The starting design is a 115-residue nanobody that sits against a largely helical face of its target, a YlbF family regulator.

Target sequence: MDLVSKARELGIEISKSDKFIEYKNLYNQVYKDEKNKEMIDDFRKKVVDYQLNYANKGKESEEELKKLENLQNIMMMNQDLGKFLIAETNFSIELKDIYEAIEKELELE

Starting design: QLQLVESGGGLVQAGGSMRLSCAASRNVKNLIMGWHRQAPGKQRELVAKIIGESTNYADSVKGRFTISRDNTKNTVYLQMNSLKVEDTAVYYCAAQFMSVSLMYWGQGTQVTVSS

The two are predicted to dock like this:
Amino acid sequence: MDLVSKARELGIEISKSDKFIEYKNLYNQVYKDEKNKEMIDDFRKKVVDYQLNYANKGKESEEELKKLENLQNIMMMNQDLGKFLIAETNFSIELKDIYEAIEKELELE
Amino acid sequence: QLQLVESGGGLVQAGGSMRLSCAASRNVKNLIMGWHRQAPGKQRELVAKIIGESTNYADSVKGRFTISRDNTKNTVYLQMNSLKVEDTAVYYCAAQFMSVSLMYWGQGTQVTVSS
């Protein structure tokens, strides 16, 4: 079996995971509401802007971080958005664990 | 200006127990709270984190360490039981945003496990 075929098998198994299924269901529920979609998209844009203006340049801004945290707190007050953010976090951790497992087999020492 | 202040570290004999505390300067209920550690000559590694009501642990500490939080006190705890010499490290409290890699860090507290 070639490497791409093995990657497809892994993708199928990831798609069956409890964390992906919950993420997918909440994604579909949240993104059908244009108001919710706009809030999440705005938050993500502001995070990218912070990364470009501060984090990627080795800088921090406590003022800007607090603004981002307040926006997240507002989203967490909405039950559907809160559940979605938690589900997205959990799925992101699953993916990170998988990437790290792969990287461990690619060590050059 | 979120401040995270660790306490409770120190010297303990192998097999002993210790509880670390992390006091946050404001409400952190919507952040992922966690403990990381860095042993001499090693990279910082995740020990435990709490996401909402769910907990996650590194394999090396499962069954021995327990993370908990008290949101009314803005405090996170790490109960460490059955300590091993290999648990010797500086332990850091961390707070992370949901879904993104933005983090706040504490200054760390030393835990030394003697045989």

Numbering runs sequentially along each chain, without an antibody scheme. The binder's CDR3 lays F97, M98, V100, L102 and Y104 across target V47, Y50, L65, L68 and I86, while its S99 hydrogen-bonds to target E88 and T89. CDR1 makes polar contacts with target E69, Q72 and N73, and CDR2 rests on target T89 and I93. All structures and outcomes here come from comparing computed models of the interface, with nothing measured.

Q: Binder M103, in CDR3, has no lasting target contact. Following M103->Y, how does binding compare with the starting design?

A: It is predicted to be better, and this variant becomes the incumbent, the design that subsequent mutations build on. Y103 makes no lasting contact either, but neighbouring Y104 now packs against target E69, so the benefit may be indirect.

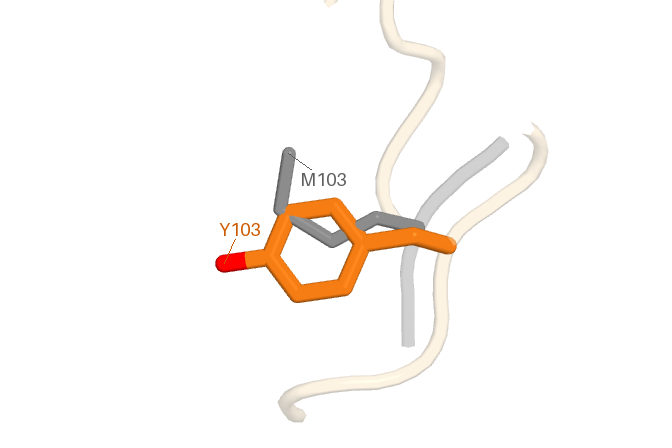
M103->Y has no target residue near enough to draw; close-ups show old side chains in gray, new ones in orange and target residues in blue. Throughout, dashed lines are the polar contacts of just the one model drawn; the description keeps to bonds found in a majority of the models.

Q: Binder M98 lies against target Q72, M76 and I86, and S99 hydrogen-bonds to target L85, E88 and T89. Could M98->Q + S99->Y cost the binder some grip?

A: Yes, the predicted grip loosens sharply, and no reliable pose emerges. Glutamine may be too polar here, and tyrosine too large for serine's niche.

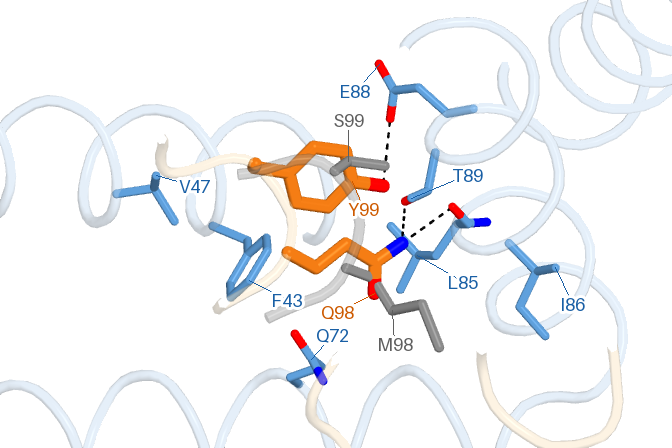
M98->Q + S99->Y, with target Q72, L85, I86, E88 and T89.

Q: Binder K49 touches target I93, S54 grazes target N90, and Y104 rests on target L65 while hydrogen-bonding to E69. Is K49->V + S54->N + Y104->E a stronger binder than the incumbent?

A: No, it is predicted to be far weaker, with no dependable placement. A glutamate facing target E69 could repel it, though no mutation is isolated.

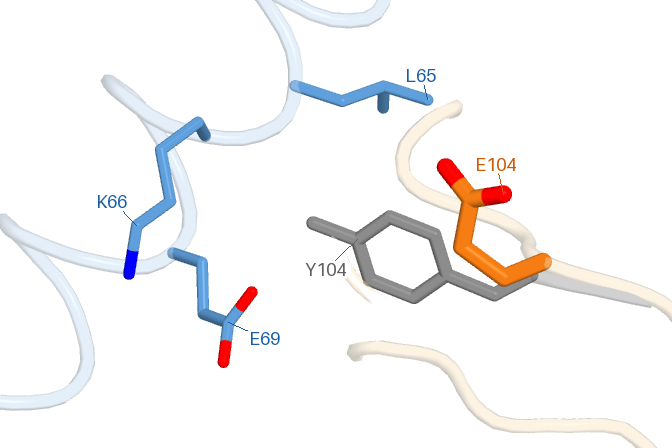
Y104->E laid onto the earlier pose, with target L65, K66 and E69.

Q: Binder N30 hydrogen-bonds to target Q72 and N73, L31 brushes target E69 and Q72, and Y104 bonds to that same glutamate. How would binding shift with N30->D + L31->E + Y104->W?

A: It would likely weaken greatly, and the modelled pose is uncertain. Two new acids near target E69 are plausible culprits, as is losing the tyrosine hydroxyl.

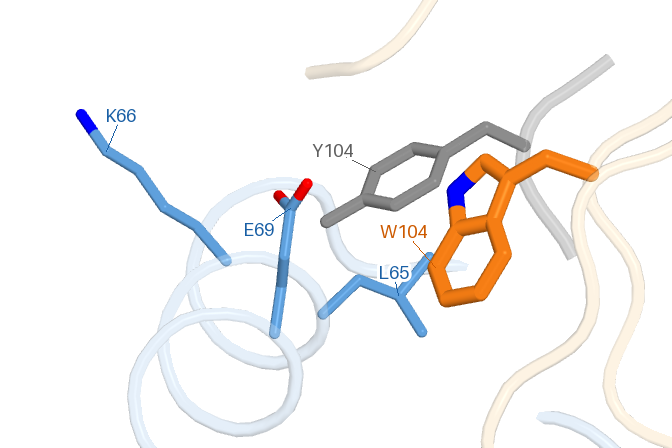
Y104->W, with target L65, K66 and E69.

Q: Binder N56 skims target I93 and D97, F97 covers target L65, L68, E69 and Q72, and V100 meets target V47. Following N56->Y + F97->T + V100->Y, how does binding compare with the incumbent?

A: It is predicted to be much worse, without a settled pose. Threonine may underfill the leucine patch, or Y100 may crowd its site.

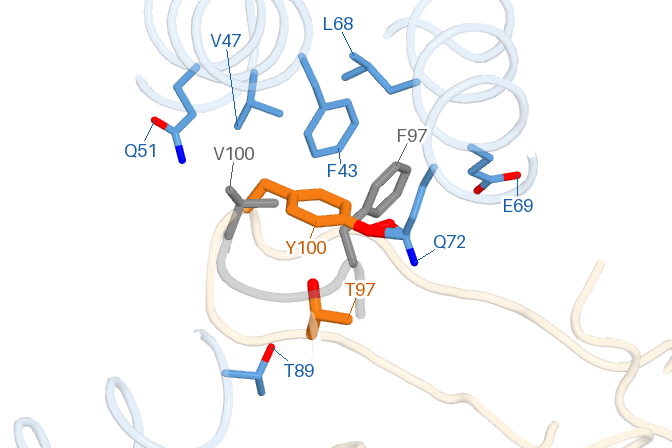
F97->T + V100->Y, with target F43, V47, L68 and E69.

Q: Binder S54 only just reaches target N90, while Y104 engages target L65 and E69. Could S54->Q + Y104->F loosen the grip?

A: Yes, the modelled grip loosens. Q54 gains a hydrogen bond to target N90, but F104 keeps only target L65. Losing the hydroxyl's bond to E69 probably outweighs the gain.

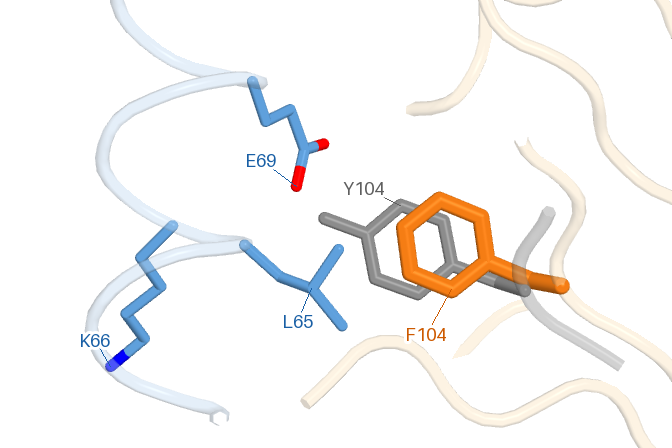
Y104->F, with target L65, K66 and E69.

Q: Binder S54 lies near target N90, and V100 leans on target V47. Is S54->N + V100->T stronger than the incumbent?

A: Yes, it is predicted to be stronger, and both mutations carry forward. N54 still only grazes target N90, but T100 reaches target F43 as well as V47, and binder S101 gains a hydrogen bond to target Q51. Threonine, close to valine in size, may let the loop settle better.

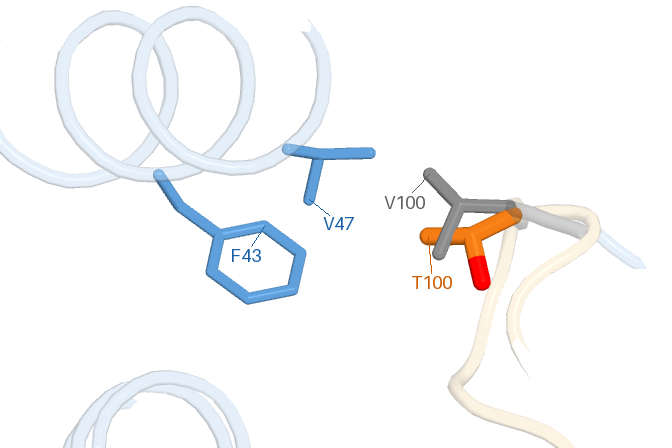
V100->T, with target F43 and V47.

Q: Binder L31 brushes target E69 and Q72, N56 skims target I93 and D97, and F97 covers target L65, L68 and E69. How would binding shift with L31->R + N56->L + F97->K?

A: It is expected to weaken severely, with no trustworthy pose. Positive charges might seem to suit target E69, but burying lysine against leucines is probably costly.

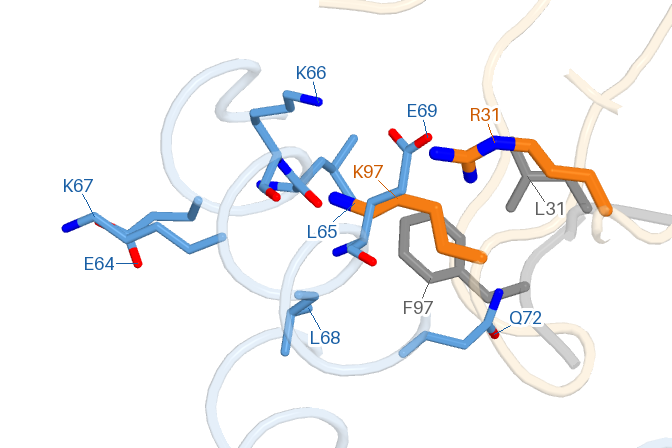
L31->R + F97->K laid onto the earlier pose, with target L65, L68, E69 and Q72.

Q: Binder R26 forms a salt bridge with target E69 beside K66, and G52 scarcely meets target I86. Following R26->K + G52->I, how does the binder compare?

A: It is predicted to bind worse. K26 keeps the bridge, I52 contacts target I86 and L102 gains target Q51. However, M98 loses target L85, and Y104 loses a hydrogen bond to the target's L65 backbone, suggesting that CDR3 shifts unfavorably.

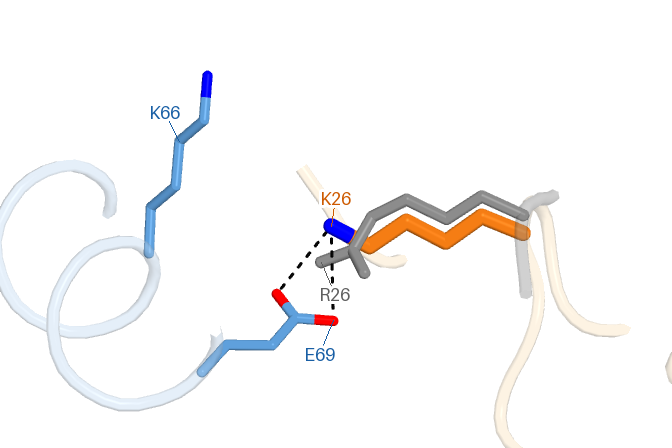
R26->K, with target K66 and E69.

Q: Binder N56 skims target I93 and D97, F97 covers target L65, L68 and E69, and M98 contacts target Q72, L85 and I86. Could N56->Y + F97->L + M98->L cost some grip?

A: No, the predicted grip tightens, making this the incumbent. Y56 hydrogen-bonds to target N90 and rests on I93, L97 adds target Q72, and L98 trades target I86 for M76 while keeping its backbone bond to Q72. Binder L31 now presses on target E69, though some contacts disappear, including S101's bond. The leucines may fit this largely hydrophobic surface better.

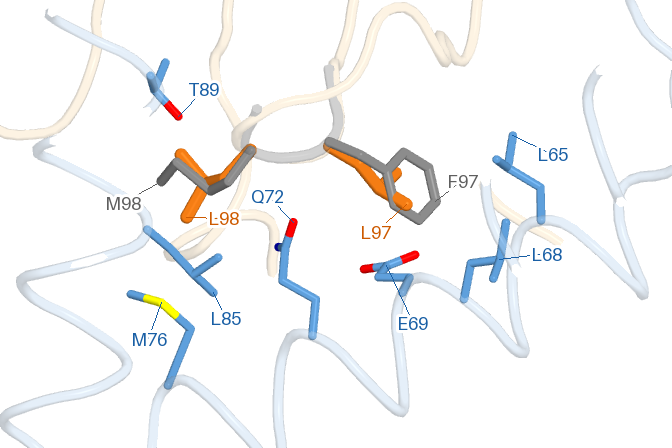
F97->L + M98->L, with target L65, L68, Q72, M76 and L85.

Q: Binder L97 and Y104 both touch target L65 and E69. Is L97->W + Y104->G a stronger binder?

A: No, it is computed to be far weaker and cannot be placed reliably. Tryptophan may overfill the site, while glycine removes both ring and hydroxyl.

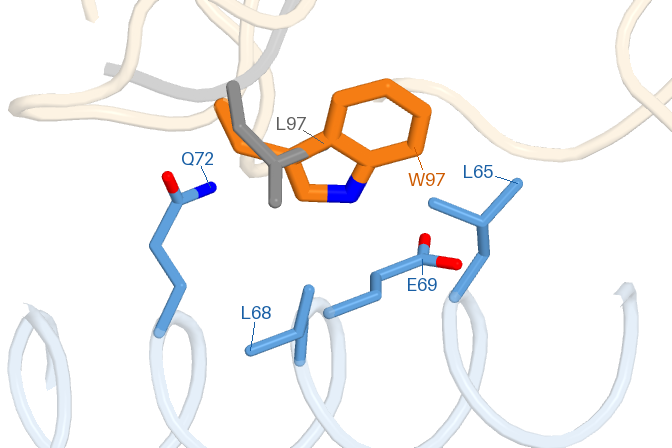
L97->W, with target L65, L68, E69 and Q72.

Q: Binder I51 rests on target T89, and G52 has no stable contact. How would binding shift with I51->V + G52->M?

A: It is predicted to strengthen, and both mutations are kept. V51 retains target T89, M52 reaches target I86, and K49 packs against target I93. Isoleucine at 52 also reached I86 in a losing variant, so methionine's flexibility or the accompanying mutations may explain the difference.

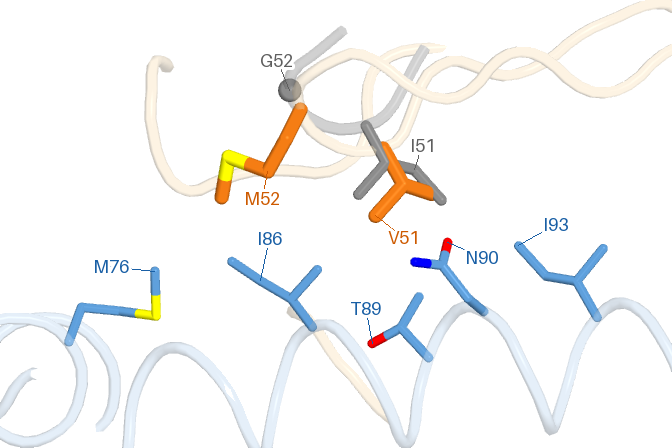
I51->V + G52->M, with target I86, T89 and I93.

Q: Binder R26 pairs with target E69, and N30 hydrogen-bonds to target Q72 and N73 while touching M76. Following R26->Y + N30->R, how does binding compare?

A: It is predicted to be far worse. Y26 hydrogen-bonds to target K66 and E69 but cannot form a salt bridge, and R30 keeps only target M76. The lost polar anchors probably matter more than the new bonds.

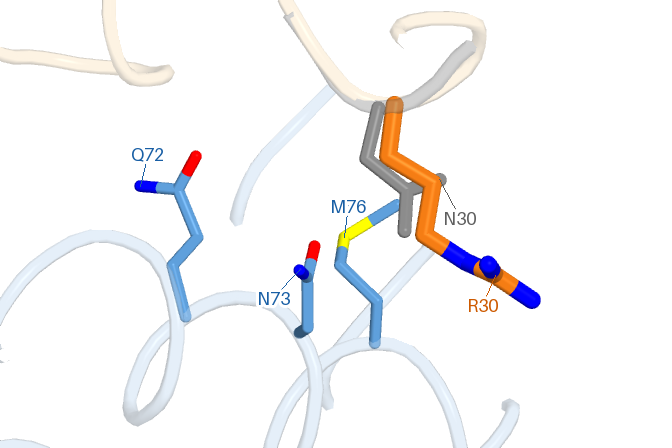
N30->R, with target Q72, N73 and M76.

Q: Binder Y56 lies against target K19 and I93 and hydrogen-bonds to N90. Could Y56->N cost some grip?

A: No, the predicted grip stays about the same, and the incumbent retains Y56. N56 still touches target I93. The tyrosine's extra contacts seem dispensable, suggesting that the earlier gain owed more to the two leucines.

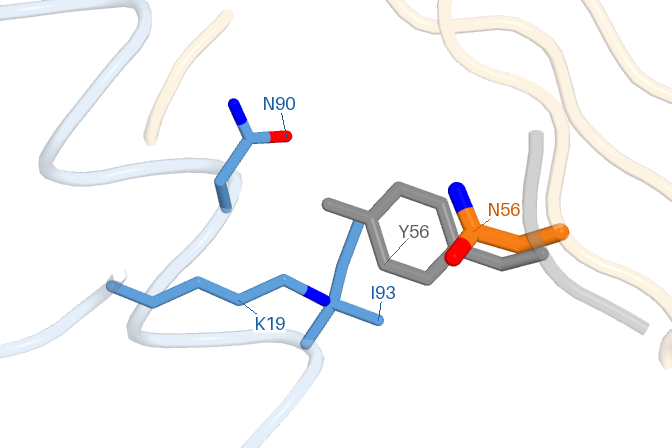
Y56->N, with target K19, N90 and I93.

Q: Binder L97 covers target L65, L68, E69 and Q72, and L102 nestles among target V47, Y50 and L65. Is L97->F + L102->D stronger than the incumbent?

A: No, it is predicted to be much weaker, with no convincing pose. Earlier incumbents tolerated F97, so suspicion falls on placing aspartate's charge in a hydrophobic patch.

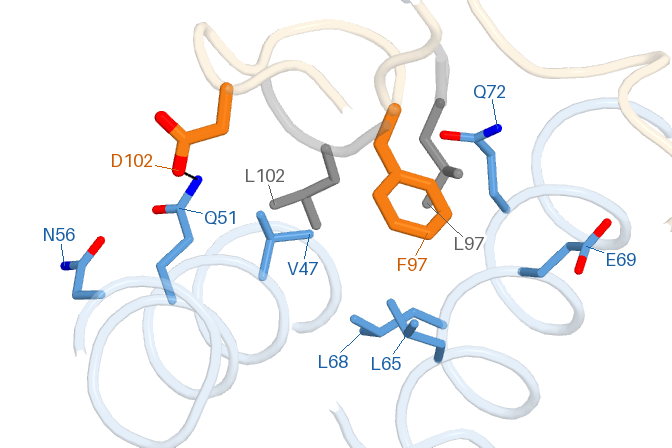
L97->F + L102->D, with target V47, Q51, L65 and L68.

Q: Binder M52 touches target I86, N54 grazes target N90, and L98 sits among target Q72, M76, L85 and T89. How would binding shift with M52->L + N54->F + L98->N?

A: Predicted binding would fall steeply, leaving the pose unresolved. Polar asparagine probably suits leucine's site poorly, although the CDR2 mutations may contribute.

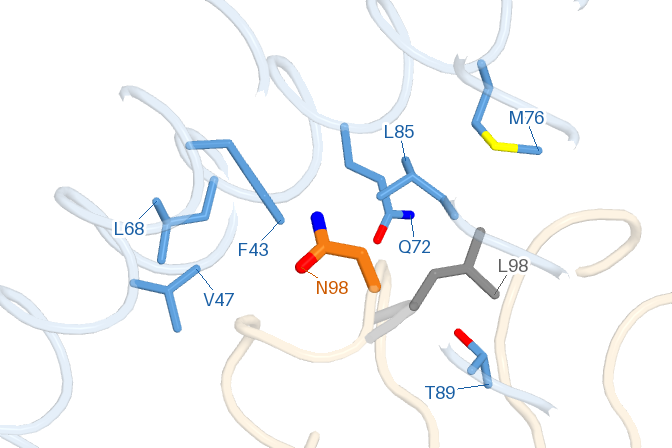
L98->N laid onto the earlier pose, with target Q72, M76, L85 and T89.

Q: Binder L31 presses on target E69, and I32 on target T89. Following L31->Y + I32->V, how does the binder compare?

A: It is predicted to bind worse. Y31 hydrogen-bonds to target E69, but V32 hardly reaches target T89, N30 loses its bond to target N73, and K49 leaves target I93. The altered sizes may displace CDR1.

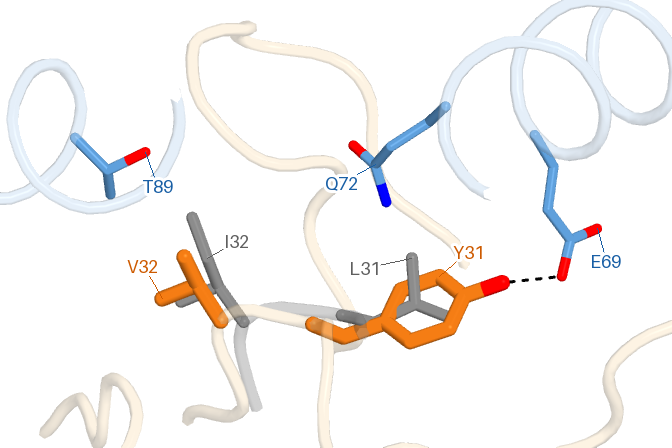
L31->Y + I32->V, with target E69, Q72 and T89.

The best design overall carries I51->V + G52->M + S54->N + N56->Y + F97->L + M98->L + V100->T + M103->Y. It is predicted to bind far better than the start, with a confidently modelled interface.

Final design: QLQLVESGGGLVQAGGSMRLSCAASRNVKNLIMGWHRQAPGKQRELVAKIVMENTYYADSVKGRFTISRDNTKNTVYLQMNSLKVEDTAVYYCAAQLLSTSLYYWGQGTQVTVSS

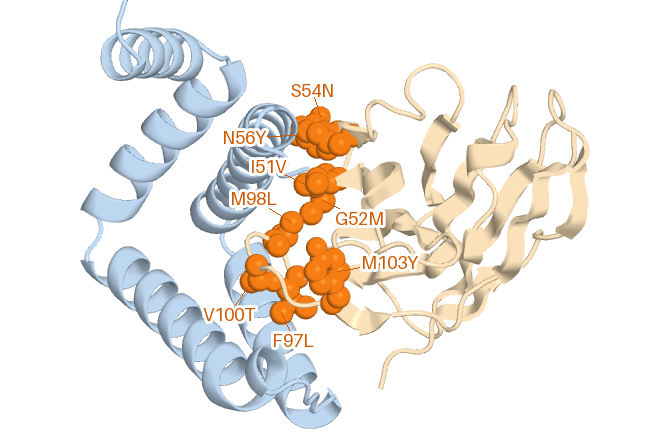
The final complex, with the target pale blue, the binder pale orange and side chains that differ from the start as orange spheres.

The predictions favor a hydrophobic CDR3 core, with leucines at binder 97, 98 and 102 covering target V47, Y50, L65, L68, M76 and L85, beside small side chains at binder 99 and 100. They also favor keeping the polar anchors: binder R26 and Y104 on target E69, and binder N30 on target Q72 and N73. Binder Y103 helps, as does V51 paired with M52, while position 56 accepts tyrosine or asparagine.

Most mutations come in groups, so individual preferences remain inferences. The patterns to avoid appear to be polar or charged replacements for the core leucines, bulky rings at binder 99 and 100, acids facing target E69, and new hydrogen bonds gained at the expense of established anchors.